# Nanobody swaps against a VapC9 PIN-like protein

The target is the VapC9 PIN-like domain-containing protein from Candidatus Woesearchaeota archaeon.

Target sequence: MKRIILDTNTLLIPSQCRVDIFSELERVCLFPFEVFTISQAIKELGIILGSGKGKDHRAAALAIAMVKRSNIGIADSPPSLDADKALLAVGKEKDTIIATQDQELKRMLKKQGTPVITLRSKKYFILLNAPW

Starting nanobody, numbered sequentially: QVQLQESGGGLVQPGGSLRLSCSASGSIGGIVLTGWYRQALGKQRELVANIISGDDTEYIDSVKGRFTISRDNAKNMVYLQMNSLKPEDTAVYFCNAVKVELGDGTYLKDYWGQGTQVTVSS

Backbone model:
Amino acid sequence: MKRIILDTNTLLIPSQCRVDIFSELERVCLFPFEVFTISQAIKELGIILGSGKGKDHRAAALAIAMVKRSNIGIADSPPSLDADKALLAVGKEKDTIIATQDQELKRMLKKQGTPVITLRSKKYFILLNAPW
Amino acid sequence: QVQLQESGGGLVQPGGSLRLSCSASGSIGGIVLTGWYRQALGKQRELVANIISGDDTEYIDSVKGRFTISRDNAKNMVYLQMNSLKPEDTAVYFCNAVKVELGDGTYLKDYWGQGTQVTVSS
């Protein structure tokens, strides 16, 4: 069972790009998987809710609604690390895939051998760095 | 802590209407969505409608066009207008709020009301 860990910006994709991320995950993940995010991503969404302007506030609220309504769990992550460092740490665990748009994070995940899911052309997911 | 109180349930004939109300009190800052769930006898609790920040709404298919969720932010109230009621709508209706609490290790908390009975029968 693979774990797909969504970062904050990936949780914002449905509202910002009008992409059904679950349909895209089903299309690119030809293996059994469960979907998670980390507590730090929820914290970042909360900060956006508290300080965001209309469009950003709405996007964060829709992301939270998606987390609650979909089967998105909260994966254990080191609580003292910021979101990027937490994703790198969680990404070292067996059977873990990180979904992110962040170019620097993608580069670091590739370096440590972690598979990555990322959005192309604001339309579709691709799976990178998978050894299978 | 958030406290939710429902009102407006009752007995109504098929085709009738009811308006449910939910008041929120306590530490209500950080509520990101509020909504209505229902639980019929012998069934699991199911979503009926949510209202999200920016007034985006969600409905299950069986109530679309018949139910309308709305809110009054000045009064901290959420409403469910239920029209064209059917016997299948008979259930206990629960108000729900989801709050982001940045100082809590979980960061997402659900709050529930006590429920209000809606009965649709001849």

Every structure and outcome here is a computed prediction, not a laboratory measurement.

## What do V100I and D110S do?

These CDR3 swaps are predicted to diminish binding. The larger I100 leans on target I42 instead of I64, and S110 makes a hydrogen bond to target K68 where aspartate makes a salt bridge. Losing the charge pair may matter, though packing also thins at binder V32, D56 and Y107. The starting design remains the parent, the best so far and the basis for the next mutant.

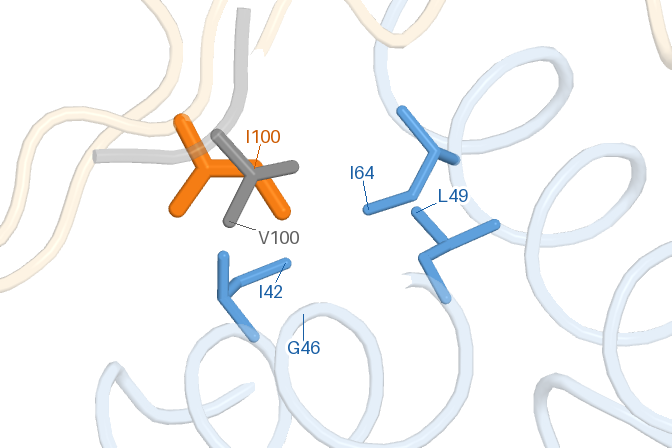
V100I near target I42 and I64, with the old side chain gray, the new one orange and target residues blue. Throughout, dashed lines are the polar contacts of just the one model drawn; the text follows the consensus of the predictions, so the two can differ.

## How do V32A and L102F fare?

The pair is predicted to boost binding, and this mutant becomes the parent. In CDR1, A32 keeps target I64 but gives up L49 and A61. In CDR3, F102 covers target K43 and G46 as leucine does, while binder V100 gains G46. Glycine leaves a helix surface exposed, which may suit a flat ring, but neither swap is tested alone.

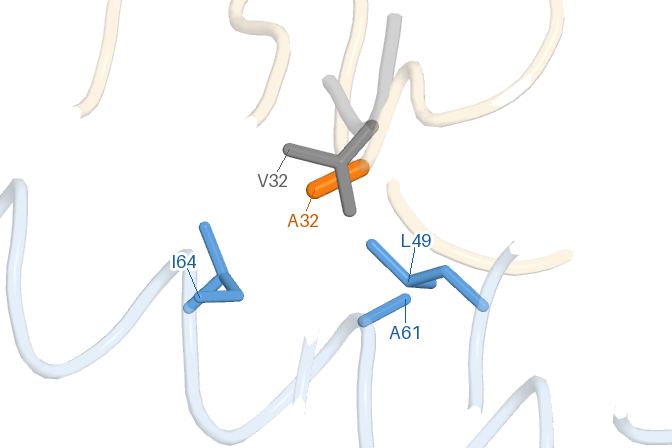
V32A beside target L49, A61 and I64.

## What happens with G30M, L33F and D110W?

Together they are predicted to diminish binding sharply, so the parent stays. The mutant cannot be placed reliably on the target. In the parent's CDR1, G30 grazes target L49 and L33 rests on A65. All three swaps add bulk, and tryptophan cannot replace the salt bridge from binder D110 to target K68, so crowding or lost charge could be responsible.

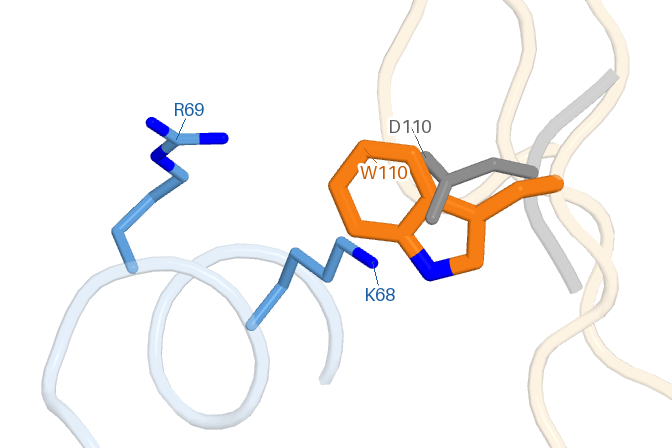
D110W laid onto the parent's pose, near target K68 and R69.

## What comes of G30N, S53G and G54R?

This mutant is predicted to boost binding, and all three swaps carry forward. The N30 amide forms a hydrogen bond to the backbone of target G50. In CDR2, G53 gives up serine's packing against target R58, while position 54, previously without a steady partner, lays its arginine against target H57. Glycine's flexibility may help its neighbour reach, though the contributions cannot be separated.

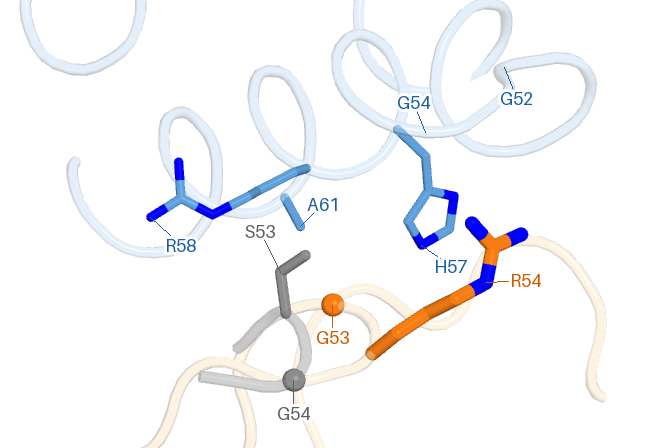
S53G and G54R near target H57, R58 and A61.

## How do A32M and I52M affect the design?

They are predicted to diminish binding greatly and are dropped. No dependable pose emerges. The parent's A32 sits against target I64, and its CDR2 residue I52 against A61, L62 and A65. Long methionines may not fit so close to this helix.

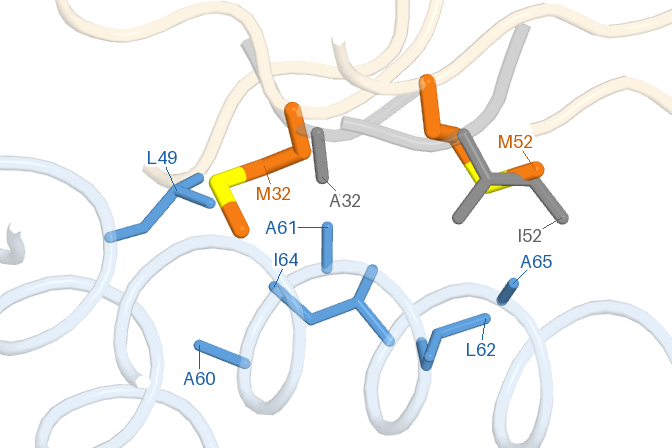
I52M and A32M laid onto the parent's pose, near target A61, L62, I64 and A65.

## What about N30Q with A32M?

This pair is predicted to diminish binding steeply, leaving the parent in place. The mutant's placement is uncertain. Glutamine lengthens the amide side chain that reaches target G50, and methionine adds bulk beside target I64. A32M is shared with the previous mutant, which casts suspicion on it without isolating it.

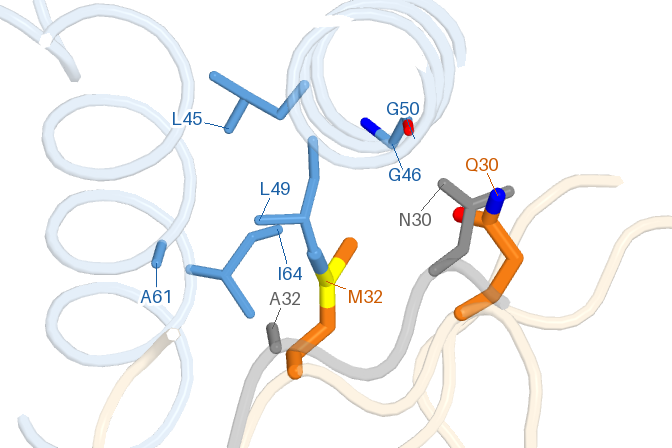
A32M and N30Q near target L49, G50, A61 and I64.

## What do V100R and F102Q change?

The swaps are predicted to diminish binding severely and are not kept. There is no trustworthy pose to inspect. In the parent, V100 covers target G46 and I64, and F102 covers K43, G46 and I47. This largely nonpolar patch probably offers little compensation for burying a charge or an amide.

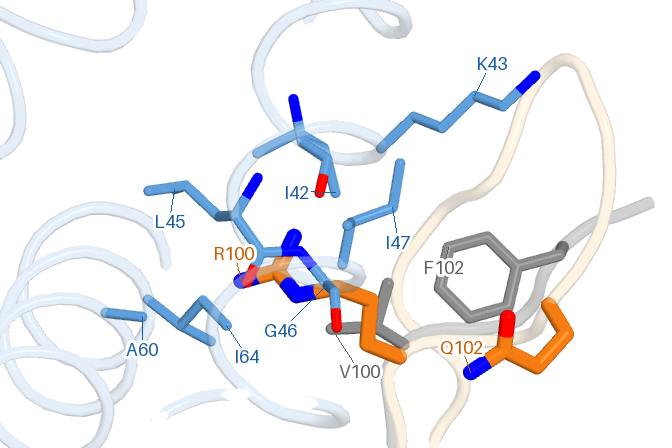
V100R and F102Q laid onto the parent's pose, near target K43, G46, I47 and I64.

## Where do V98R and L108Y lead?

These CDR3 swaps are predicted to diminish binding sharply, and the parent stands. With the pose unresolved, any reason is tentative. Arginine brings a positive charge to where V98 touches target K68, and tyrosine may be too large for L108's place among target I42, I64, V67 and K68.

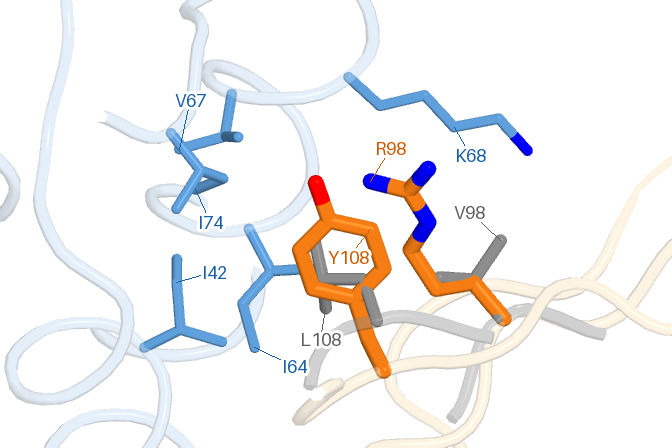
L108Y and V98R near target I42, I64, V67 and K68.

## How do L33I and V100I turn out?

They are predicted to diminish binding greatly and are discarded. I33 keeps target A65 but loses K68, and I100 keeps target I64 but loses G46. Binder F102 also leaves G46, and binder N30 loses its hydrogen bond. Both swaps stay hydrophobic, which suggests that exact shape matters here.

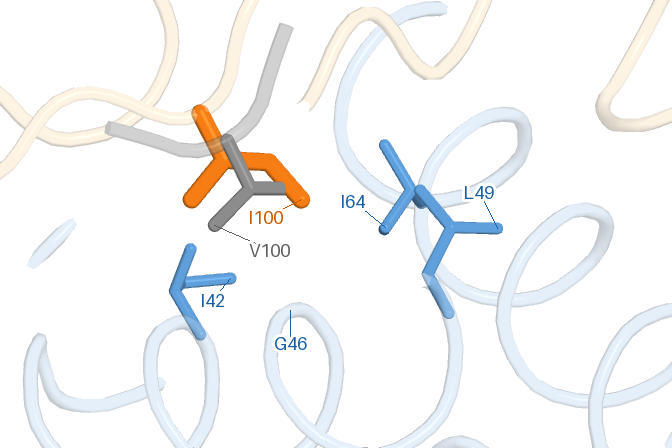
V100I among target I42, G46, L49 and I64.

## What follows from Y107I, L108K and D110S?

This CDR3 trio is predicted to diminish binding heavily, so the parent is retained. The nanobody adopts a different pose, with these positions leaving target S39, I42, I64, V67 and K68. K108 instead meets target T8, makes a backbone hydrogen bond with N9 and forms a salt bridge with E44. The new polar contacts apparently cannot replace the original packing and charge pair.

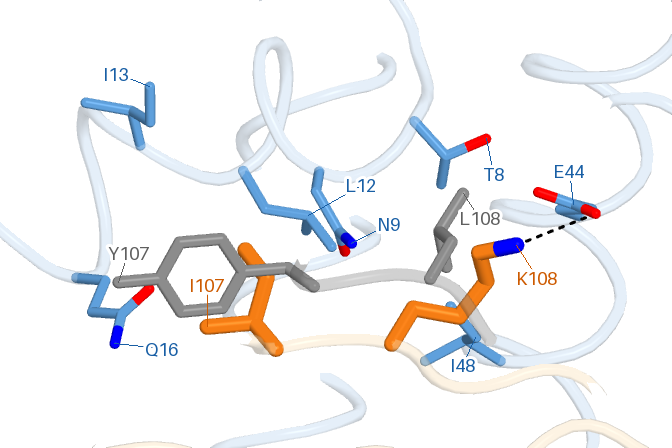
L108K and Y107I near target T8, N9 and E44, with the parent laid onto the mutant's pose.

## What is the effect of D56W, Y107H and D110K?

The combination is predicted to diminish binding drastically and is set aside. No convincing pose is found. The swaps remove the acids that pair with target R58 and K68, and alter the ring lying against target S39 and I42. Binder K110 could also repel K68.

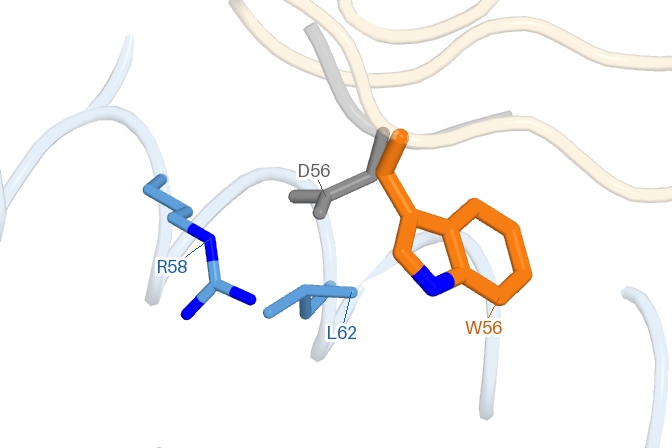
D56W laid onto the parent's pose, beside target R58 and L62.

## How does the parent respond to L33Y and D56G?

These swaps are predicted to diminish binding, and neither is kept. Y33 holds target A65 but loses K68, while binder I52 slips off A65, perhaps displaced by the ring. In CDR2, G56 only brushes target R58, giving up the salt bridge with no side chain to offer in return.

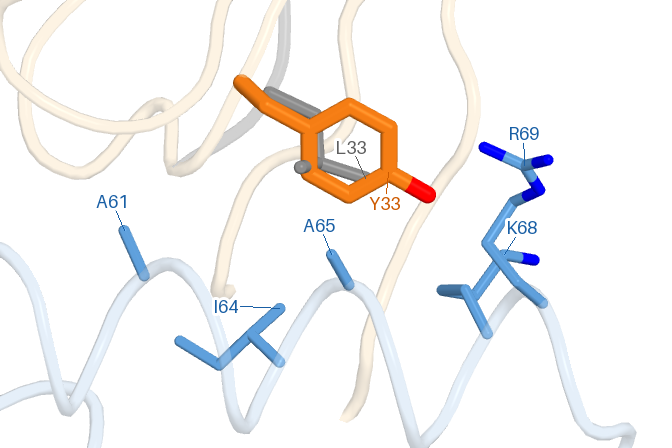
L33Y near target A65, K68 and R69.

## What do I52V and L108D bring?

They are predicted to diminish binding severely, so the parent is unchanged. The mutant has no well-defined pose. Valine shortens the side chain facing target A61, L62 and A65. Aspartate puts a charge among target I42, I64 and V67, plausibly the greater cost, although it is not tested separately.

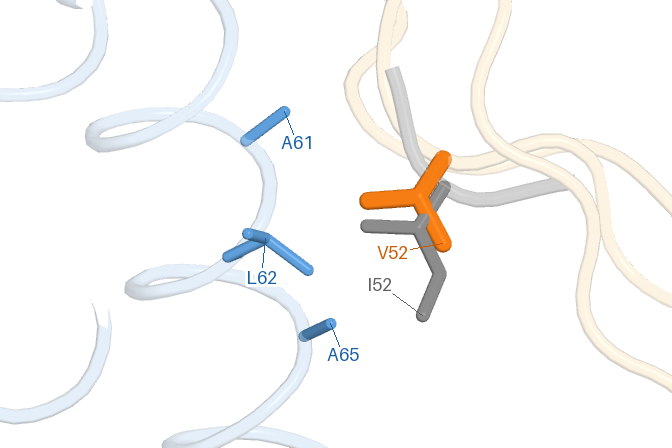
I52V beside target A61, L62 and A65.

## How do G53I and F102Y play out?

This mutant is predicted to diminish binding and is passed over. I53 gains packing against target R58, but binder R54 loses target H57. Y102 only skims target K43, G46 and I47, where phenylalanine sits closely. The added hydroxyl may unseat the ring, or isoleucine may restrict CDR2.

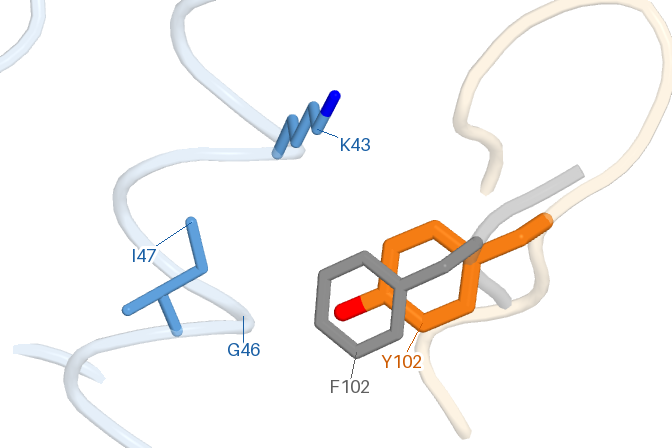
F102Y beside target K43, G46 and I47.

## What happens with D56V and D104P?

The pair is predicted to boost binding and joins the parent. V56 trades the salt bridge with target R58 for packing against it. In CDR3, P104 lightly touches target P79, where aspartate has no steady partner, and binder N30 loses its hydrogen bond. The contacts do not readily explain the gain, though proline may steady the loop.

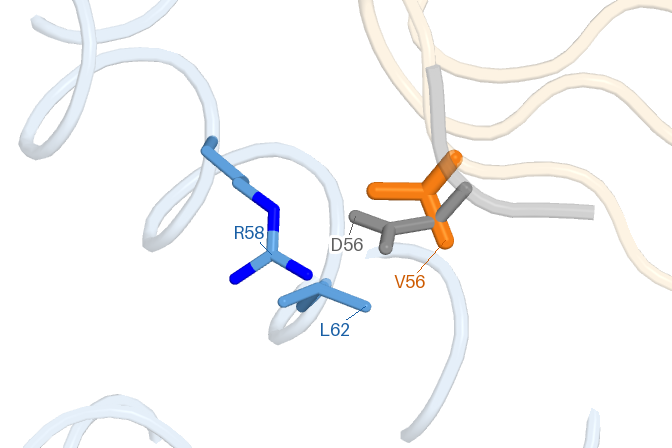
D56V beside target R58 and L62.

## What comes of I31M and L33Y?

These CDR1 swaps are predicted to diminish binding and are left out. M31 loses isoleucine's faint touch on target L49, and Y33 again keeps target A65 without K68. Binder A32 and F102 also lose target L49 and I47, respectively. The repeated pattern suggests that leucine fits position 33 better than tyrosine.

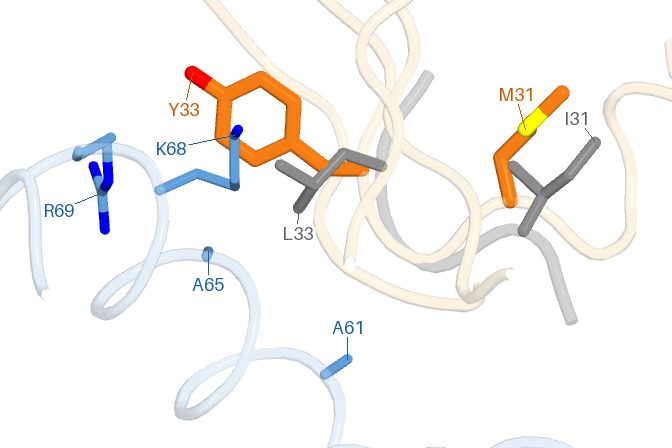
L33Y and I31M near target A61, A65, K68 and R69.

## Which design comes out best?

The best carries G30N, V32A, S53G, G54R, D56V, L102F and D104P. Together these swaps are predicted to boost binding greatly over the start, with a confidently modelled interface.

Final sequence: QVQLQESGGGLVQPGGSLRLSCSASGSIGNIALTGWYRQALGKQRELVANIIGRDVTEYIDSVKGRFTISRDNAKNMVYLQMNSLKPEDTAVYFCNAVKVEFGPGTYLKDYWGQGTQVTVSS

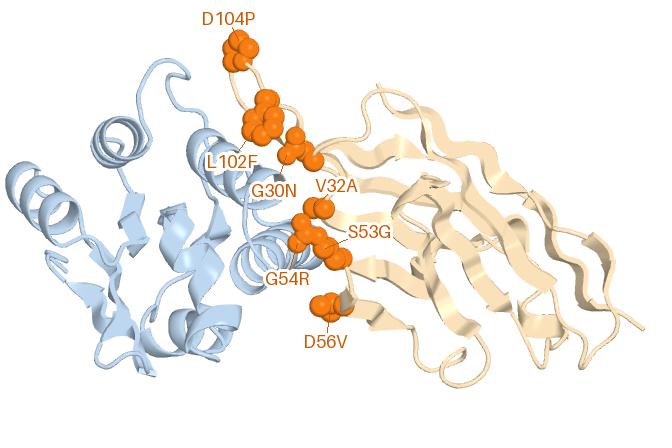
The whole final complex, with the target pale blue, the binder pale orange and side chains that differ from the start as orange spheres.

## What does this target want from a binder?

The predictions favor closely fitted nonpolar side chains against the target's helices. In CDR3, that means L108 against target I42, I64, V67 and K68, V100 against G46, and F102 over K43, G46 and I47. Binder V98 adds packing on target K68, and T106 on I42 and K43. From the other loops, a small A32 meets target L49 and I64, L33 meets A65 and K68, and I52 meets A61, L62 and A65.

Around this core, the favored design pairs binder acids D110 and E58 with target K68 and R69, respectively. Target R58 does not seem to need an acid, since binder V56 serves in the company of P104. A flexible G53 sits beside R54, which reaches target H57.

The predictions disfavor mutants that add bulk at binder positions 32 or 33, reshape I52 or V100, put polar or charged groups at 98, 100, 102 or 108, or remove the acid at 110. Because every swap is tested alongside others, these preferences are inferences from combinations.